Designing a nanobody against a Pirellulaceae DUF4339 domain

The most distinctive residue at this site is a loop tryptophan, followed directly by a phenylalanine and a proline. It belongs to the target, a DUF4339 domain-containing protein from Pirellulaceae, and the binder is a nanobody (VHH). All structures and binding effects described here are computed, and none is measured.

Target sequence: MATRWFYKLGGRTEGPISGADLLVKVREGVIKQGSWVRKDDSAWFPAEEVNGLFEAAFRDQPGKISKETPTEYHGD

Starting nanobody: QVQLQESGGGLVQAGGSLRLSCTASGRTFSELSIGWFRQAPGKDREFVAAISWRGGPTDNAGSVKGRFTISRDNAKNTVYLQMNSLKPEDTAVYYCAAERIRYDDEGRDEIYWGQGTQVTVSS

Folding the sequences together gives this model.
């Protein structure tokens, strides 16, 4: 079965979308590090806690990840 | 491996309160997000609340919003679910789960479940 992703935007749940579409939303800034996302029937997570998501979205621009904060809230 | 143990369940009258605890042991707890799920007889397991492994953002299901509060004590490797204003429809087995999900398919998602604790709310 294809993986289905969901995200919250403006109080609404969006999805299902594919993993490829999820990357597009991250690259466009629609999904930010603190945005809530869900994989299939998982709990909701901040997008930054999905292992490998932001690295995959910005692998052609690694400086954006390493020079900018990995999270918007600057947690320890 | 991560092992999870729930506690704090029991029988309570409607309008009452309970505090559930989920204690994790093992490695890699700091990279796992913790959530609570519940399952009433004959129903699918449903999401209740989640907290990030850093203790930052939390989320609650709409049916428990304003009544349940999730919190975390990383020094004790414990997540709490404070349940207030309990209703008979909150009756269920409550499970904590620790999850680490991956974007790609090259690794496997990790999910660890506790054994569950029964909460029964009498009218």
């Amino acid at each position: 079965m294809a993986t289905r992703w969901f995200y919250k935007l403006g109080g609404r749940t969006e999805g299902p979308i594919s993993g490829a579409d999820l990357l597009v939303k991250v690259r466009e800034g629609v999904i930010k590090q603190g945005s809530w996302v869900r994989k299939d029937d998982s709990a909701w997570f901040p997008a930054e806690e999905v292992n490998g998501l932001f690295e995959a979205a910005f692998r052609d621009q690694p400086g954006k990840i390493s020079k900018e904060t990995p999270t918007e809230y600057h947690g320890d | 491996q991560v092992q999870l143990q729930e506690s704090g369940g029991g029988l309570v009258q409607a309008g009452g309160s309970l505090r559930l605890s989920c204690t994790a042991s093992g490695r890699t707890f700091s990279e796992l997000s913790i959530g609570w799920f519940r399952q009433a007889p004959g129903k699918d397991r449903e999401f209740v609340a989640a907290i990030s492994w850093r203790g930052g953002p939390t989320d609650n299901a709409g049916s428990v919003k304003g009544r349940f509060t999730i919190s975390r004590d990383n020094a004790k490797n414990t997540v709490y679910l404070q349940m207030n204003s309990l209703k008979p429809e909150d009756t269920a087995v409550y499970y904590c789960a620790a999850e680490r999900i991956r974007y790609d398919d090259e690794g496997r998602d990790e999910i660890y479940w506790g054994q569950g604790t029964q909460v029964t709310v009498s009218s």

Numbering runs sequentially along each chain and follows no antibody scheme. Each mutant is compared with the baseline, meaning the best design so far. The first baseline is the starting nanobody, which the model cannot place reliably on the target.

Mutant 1. S33V in CDR1 lowers predicted affinity. Valine replaces a small hydroxyl side chain with a branched, nonpolar one. Neither version docks convincingly, so there are no dependable contacts to explain the drop, and the baseline stays.

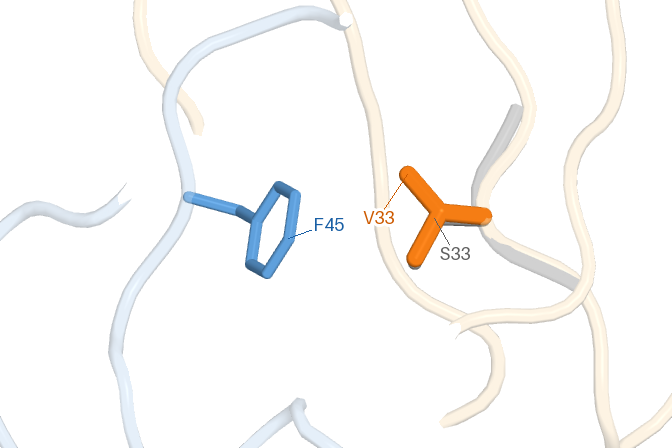
S33V near target F45, with the old binder laid onto the new pose; in close-ups the old side chain is gray, the new one orange and target residues blue. Each close-up shows one of several predicted models, with close polar atoms joined by dashes; the discussion ignores those that don't recur across predictions.

Mutant 2. With Y103V and D109E in CDR3, predicted affinity is lower. One substitution removes an aromatic ring and the other lengthens an acidic side chain. The binding mode remains uncertain, and their effects cannot be separated.

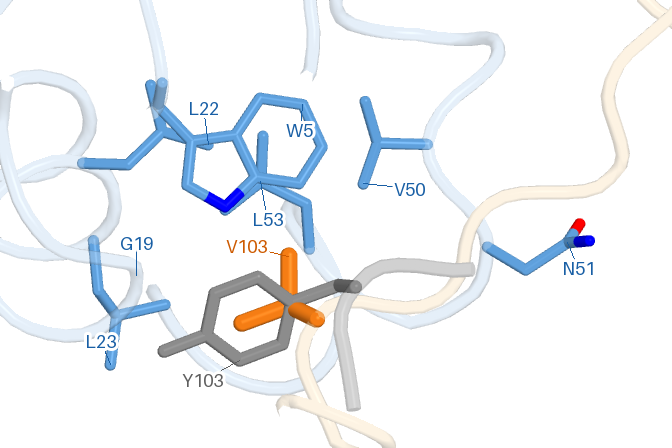
Y103V with target W5, L22, L23, N51 and L53.

Mutant 3. R100Q and I101E, also in CDR3, give lower predicted affinity. Together they remove a positive charge and replace a hydrophobic side chain with an acid. Again there is no trustworthy pose from which to read a cause.

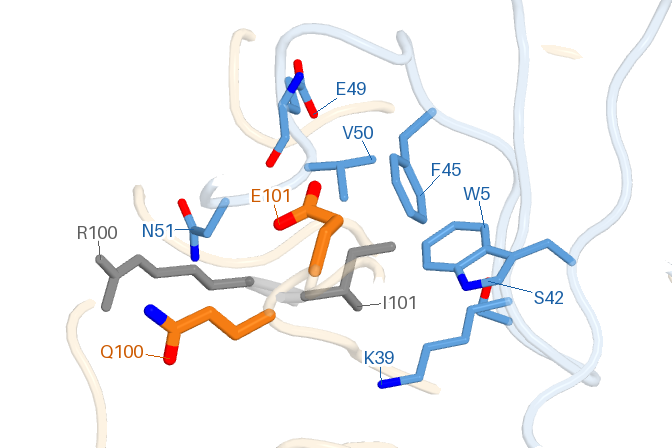
R100Q and I101E with target K39, F45, E49 and N51.

Mutant 4. Combining S33Y in CDR1 with A50M in CDR2 takes predicted affinity lower. Both put bulk where the nanobody had small residues, but the complex is still too uncertain to show whether crowding is responsible.

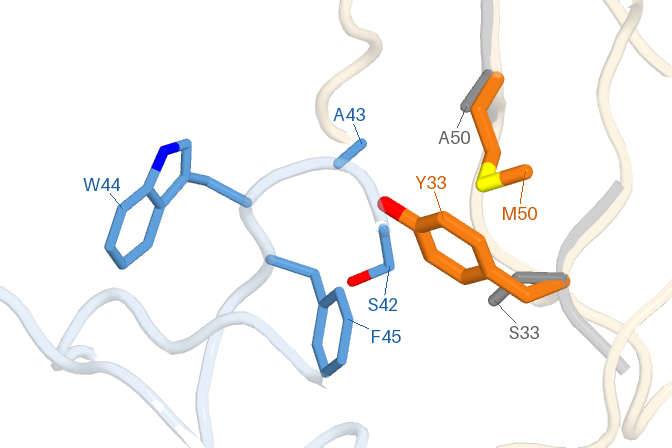
S33Y and A50M beside target S42, A43, W44 and F45, with the old binder laid onto the new pose.

Mutant 5. For S52Y in CDR2 plus I101D in CDR3, predicted affinity comes out lower. Adding a large ring and a short acid yields no settled pose, leaving the loss unexplained. The starting nanobody remains the baseline.

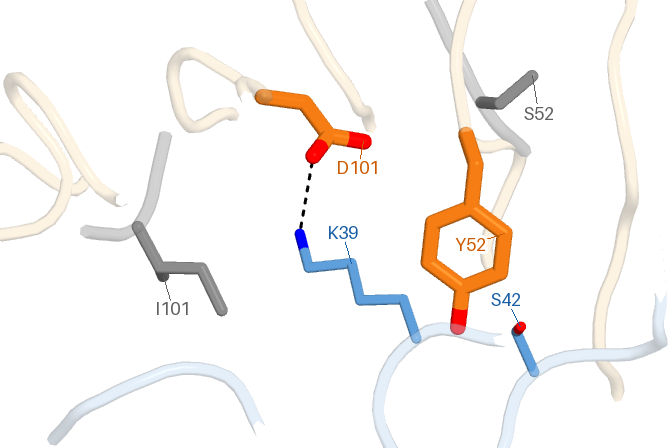
S52Y and I101D with target K39 and S42, the old binder laid onto the new pose.

Mutant 6. R102N in CDR3 makes predicted affinity higher, and the nanobody now docks in a well-defined way. Binder N102 rests against target N51 and hydrogen bonds to it, while its backbone hydrogen bonds to target K39. A short, neutral amide plausibly fits here better than a long arginine, which would also bring positive charge close to that lysine. R102N is carried forward.

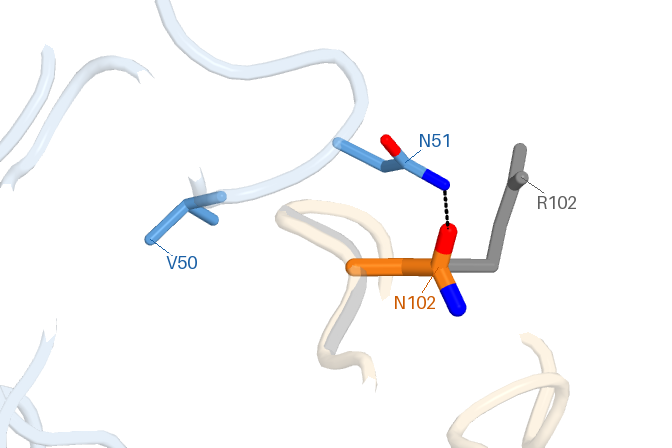
R102N next to target V50 and N51.

Mutant 7. Predicted affinity is far lower with G55Y in CDR2 and Y103S in CDR3, and the defined pose disappears. In the baseline, binder G55 makes no lasting target contact. Binder Y103, however, lies against target W5, G19, L22, L23, L53 and A56, and hydrogen bonds to the G19 backbone. Serine cannot cover that hydrophobic patch, which is the likelier problem, although losing a flexible glycine could also matter.

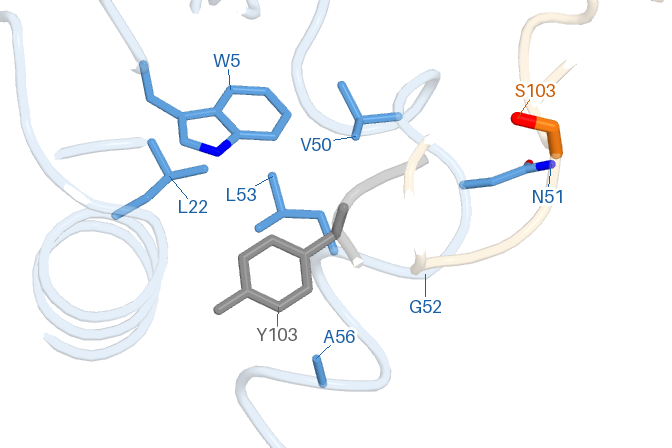
Y103S with target W5, L22, L53 and A56, the variant laid onto the earlier design's pose.

Mutant 8. R100P in CDR3 leaves predicted affinity much lower. Binder R100 only grazes target N51, yet with proline no reliable pose remains, so lost contact explains little. Proline restricts the backbone and lacks an amide hydrogen, and it may distort the stretch in which binder residues 101 and 103 make backbone hydrogen bonds with target N51.

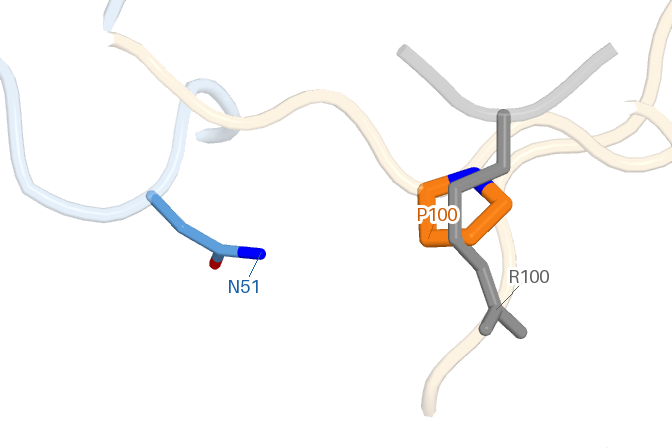
R100P beside target N51.

Mutant 9. S52G and P57A, both in CDR2, bring higher predicted affinity. Binder S52 lay against target P46 and hydrogen bonded to E49, whereas glycine hardly reaches either. Binder A57 sits on target W36 as the proline did. The gains appear elsewhere: binder R54 now contacts target E48 and makes a backbone hydrogen bond to E49, and framework F37 meets target S42. A smaller, more flexible loop may settle better, though neither substitution is tested alone. Both join the baseline.

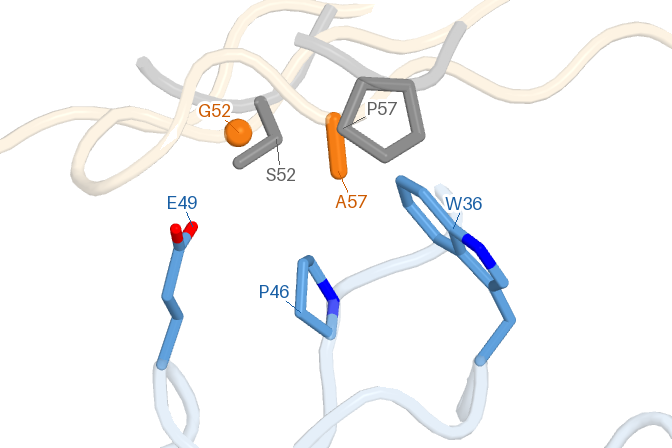
S52G and P57A with target W36, P46 and E49.

Mutant 10. With I101R and Y103W in CDR3, predicted affinity is higher. Binder R101 keeps the isoleucine's contacts with target K39 and F45 but gives up W5 and V50. Binder W103 covers target G19, L23, G52, L53 and A56 and gains a backbone hydrogen bond to W5, while losing the tyrosine's packing on W5 and L22 and its bond to G19. Both keep their backbone bonds to target N51, and binder R100 adds a hydrogen bond there. Some contacts go, including the salt bridge from binder R54 to target E48. The broad indole may suit the hydrophobic patch, but credit belongs to the pair, and both are kept.

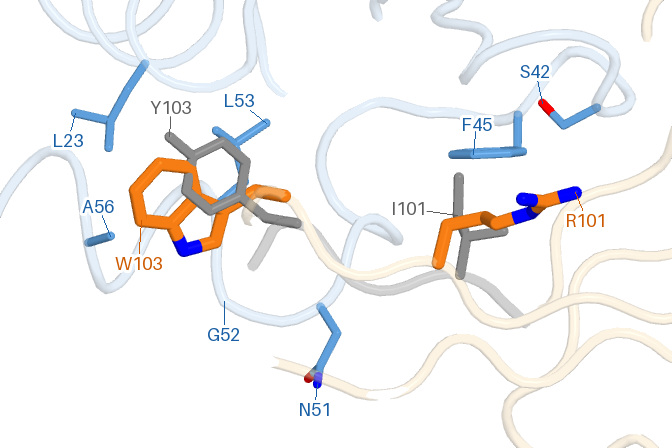
I101R and Y103W with target L23, F45, N51, L53 and A56.

Mutant 11. G52K in CDR2 together with R100H in CDR3 sends predicted affinity far lower, and the pose becomes uncertain. Lysine needs room near target P46 and E49 that glycine did not, and histidine may not reproduce the arginine's packing and hydrogen bond at target N51. Either or both could be responsible.

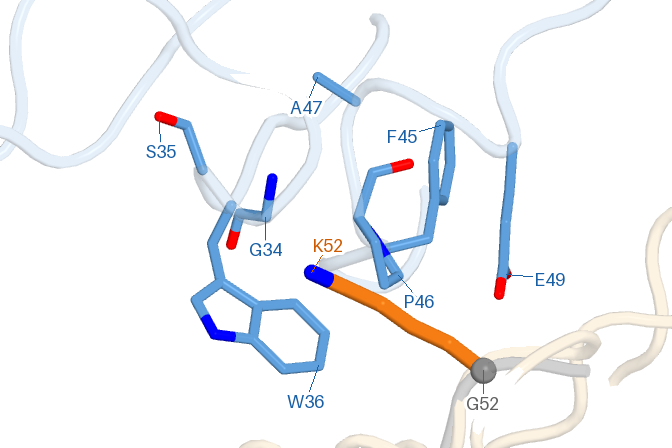
G52K with target W36, F45, P46 and E49, the variant laid onto the earlier design's pose.

Mutant 12. T58E in CDR2 leaves predicted affinity about the same. The threonine just brushed target W36, while glutamate lies against W36 and K8 and forms a salt bridge with K8. But binder D59 loses its own salt bridge to that lysine, so one acid seems simply to replace another. Binder R54 regains its bridge to target E48, while its packing on E49 and that of binder A57 on W36 are lost. The baseline keeps T58.

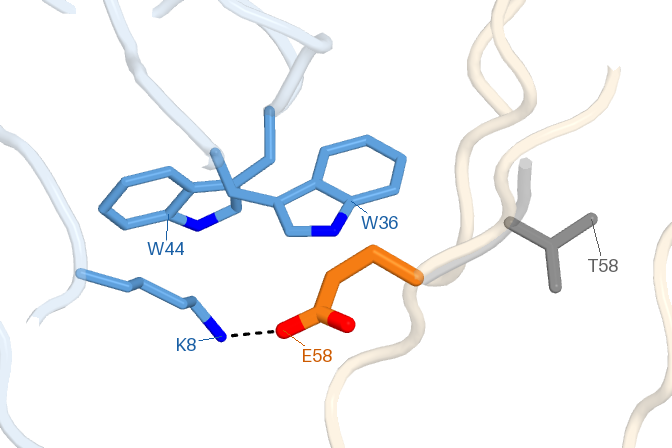
T58E with target K8, W36 and W44.

Mutant 13. R101E in CDR3 gives much lower predicted affinity. Glutamate retains the packing on target K39 and F45 and the backbone bond to N51, and binder W103 even gains a hydrogen bond to the backbone of target G52. The contacts do not explain the loss, and an acid near a lysine might have looked attractive. One possibility is that a carboxylate is poorly accommodated against F45 in an already acidic CDR3, where isoleucine and arginine both offer longer nonpolar stretches.

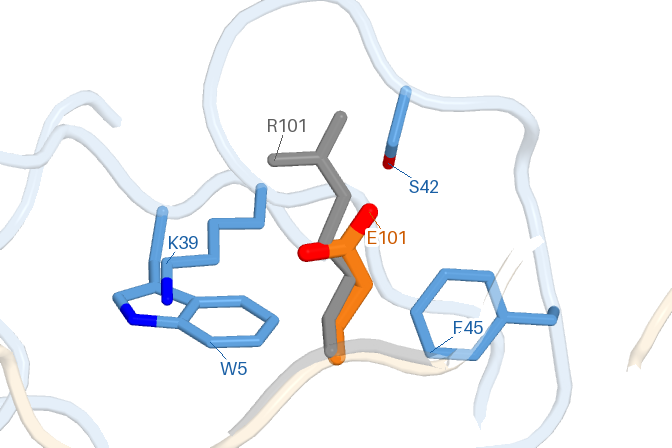
R101E with target W5, K39, S42 and F45.

Mutant 14. Predicted affinity is essentially unchanged by R54I in CDR2 and W103F in CDR3. Binder I54 keeps the contacts with target E48 and E49, including the backbone hydrogen bond, which needs no particular side chain. Binder F103 fills much the same hydrophobic patch, trading the hydrogen bond to target W5 and contact with G52 for packing on W5 and L22. Unless the two effects cancel, both positions allow some variation. Neither substitution is kept.

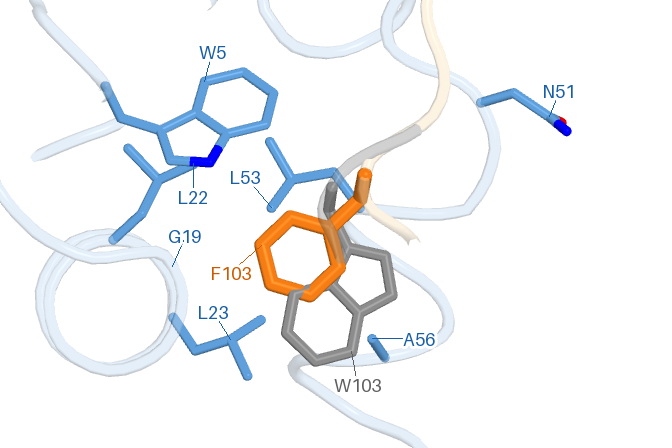
W103F with target W5, G19, L22, L23, L53 and A56.

Mutant 15. S33V in CDR1, made on the current baseline, gives far higher predicted affinity. Serine hydrogen bonded to target E49, whereas valine presses against both E49 and F45, and binder E99 regains contact with F45. Covering that ring apparently outweighs the lost serine bond, the lost bond from binder W103 to target W5, and the lost packing of binder D109 on target K39. The same substitution lowered predicted affinity in mutant 1, so its value seems to depend on the surrounding interface. It is carried forward.

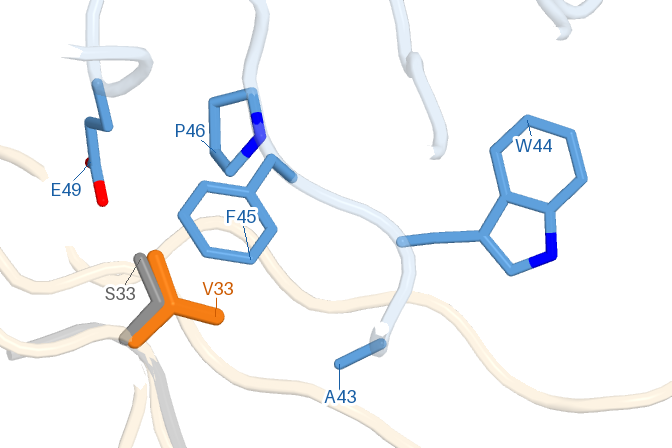
S33V with target W44, F45, P46 and E49, the old binder laid onto the new pose.

Mutant 16. With G52L in CDR2, predicted affinity is far lower. Leucine makes fuller contact with target P46 and E49, and binder N102 and W103 pick up contacts too. However, binder W53 loses its hydrogen bonds to E49, and binder V33 no longer touches that glutamate. The added bulk probably displaces its neighbours, consistent with the lower predictions for the mutants carrying tyrosine or lysine here.

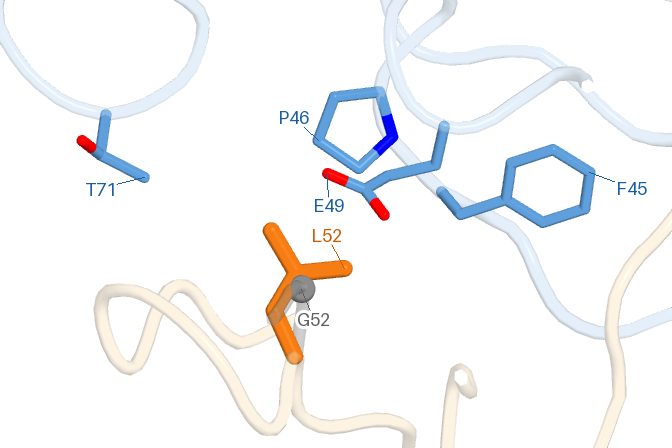
G52L with target F45, P46 and E49.

Mutant 17. N102L and D105Y in CDR3 make predicted affinity much lower, with no dependable pose left. Leucine cannot make the asparagine's side-chain hydrogen bond to target N51, and tyrosine replaces the small acid that bonded to target T3. Losing these polar links is a plausible cause, but their shares are unknown.

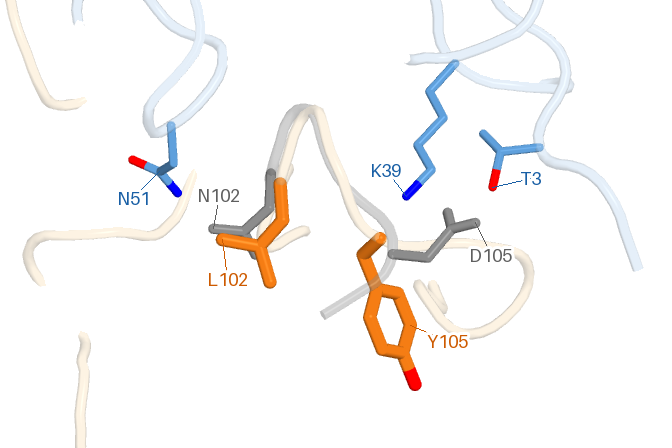
N102L and D105Y with target T3, K39 and N51.

The best design overall is mutant 15, which carries S33V, S52G, P57A, I101R, R102N and Y103W. Its predicted affinity is far higher than that of the start, and its modelled interface is well defined.

Final nanobody: QVQLQESGGGLVQAGGSLRLSCTASGRTFSELVIGWFRQAPGKDREFVAAIGWRGGATDNAGSVKGRFTISRDNAKNTVYLQMNSLKPEDTAVYYCAAERRNWDDEGRDEIYWGQGTQVTVSS

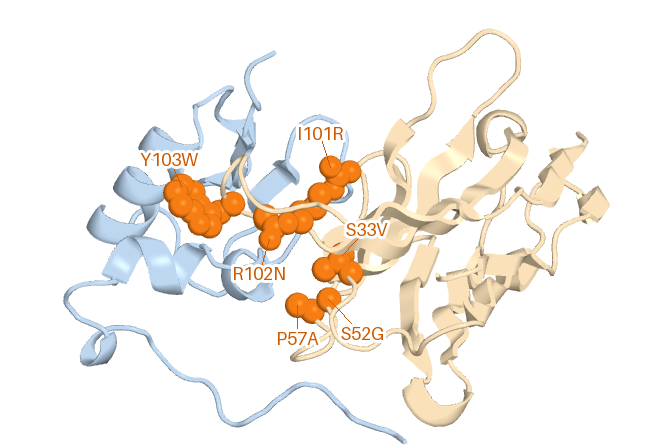
The whole final complex, with the target pale blue, the binder pale orange and side chains that differ from the start as orange spheres.

For this target, the predictions favor a CDR3 that hydrogen bonds to target N51 through both backbone and side chains. That means arginine at binder 100, arginine or possibly isoleucine at 101 against target K39 and F45, and asparagine at 102. Binder 103 does best with an aromatic ring over the patch around target L23, L53 and A56.

On the other side of the interface, the predictions favor valine at binder 33 against target F45, and glycine at 52, leaving room for binder W53 and R54 to engage target E49. Framework F37 and F47 cover target S42 to W44, and binder D59 and D109 pair with target K8 and K39, though the individual worth of these contacts is untested. The choices to avoid are bulk at binder 52, proline at 100, an acid at 101 and, on the evidence of paired substitutions, a small residue at 103 or loss of the polar groups at 102 and 105.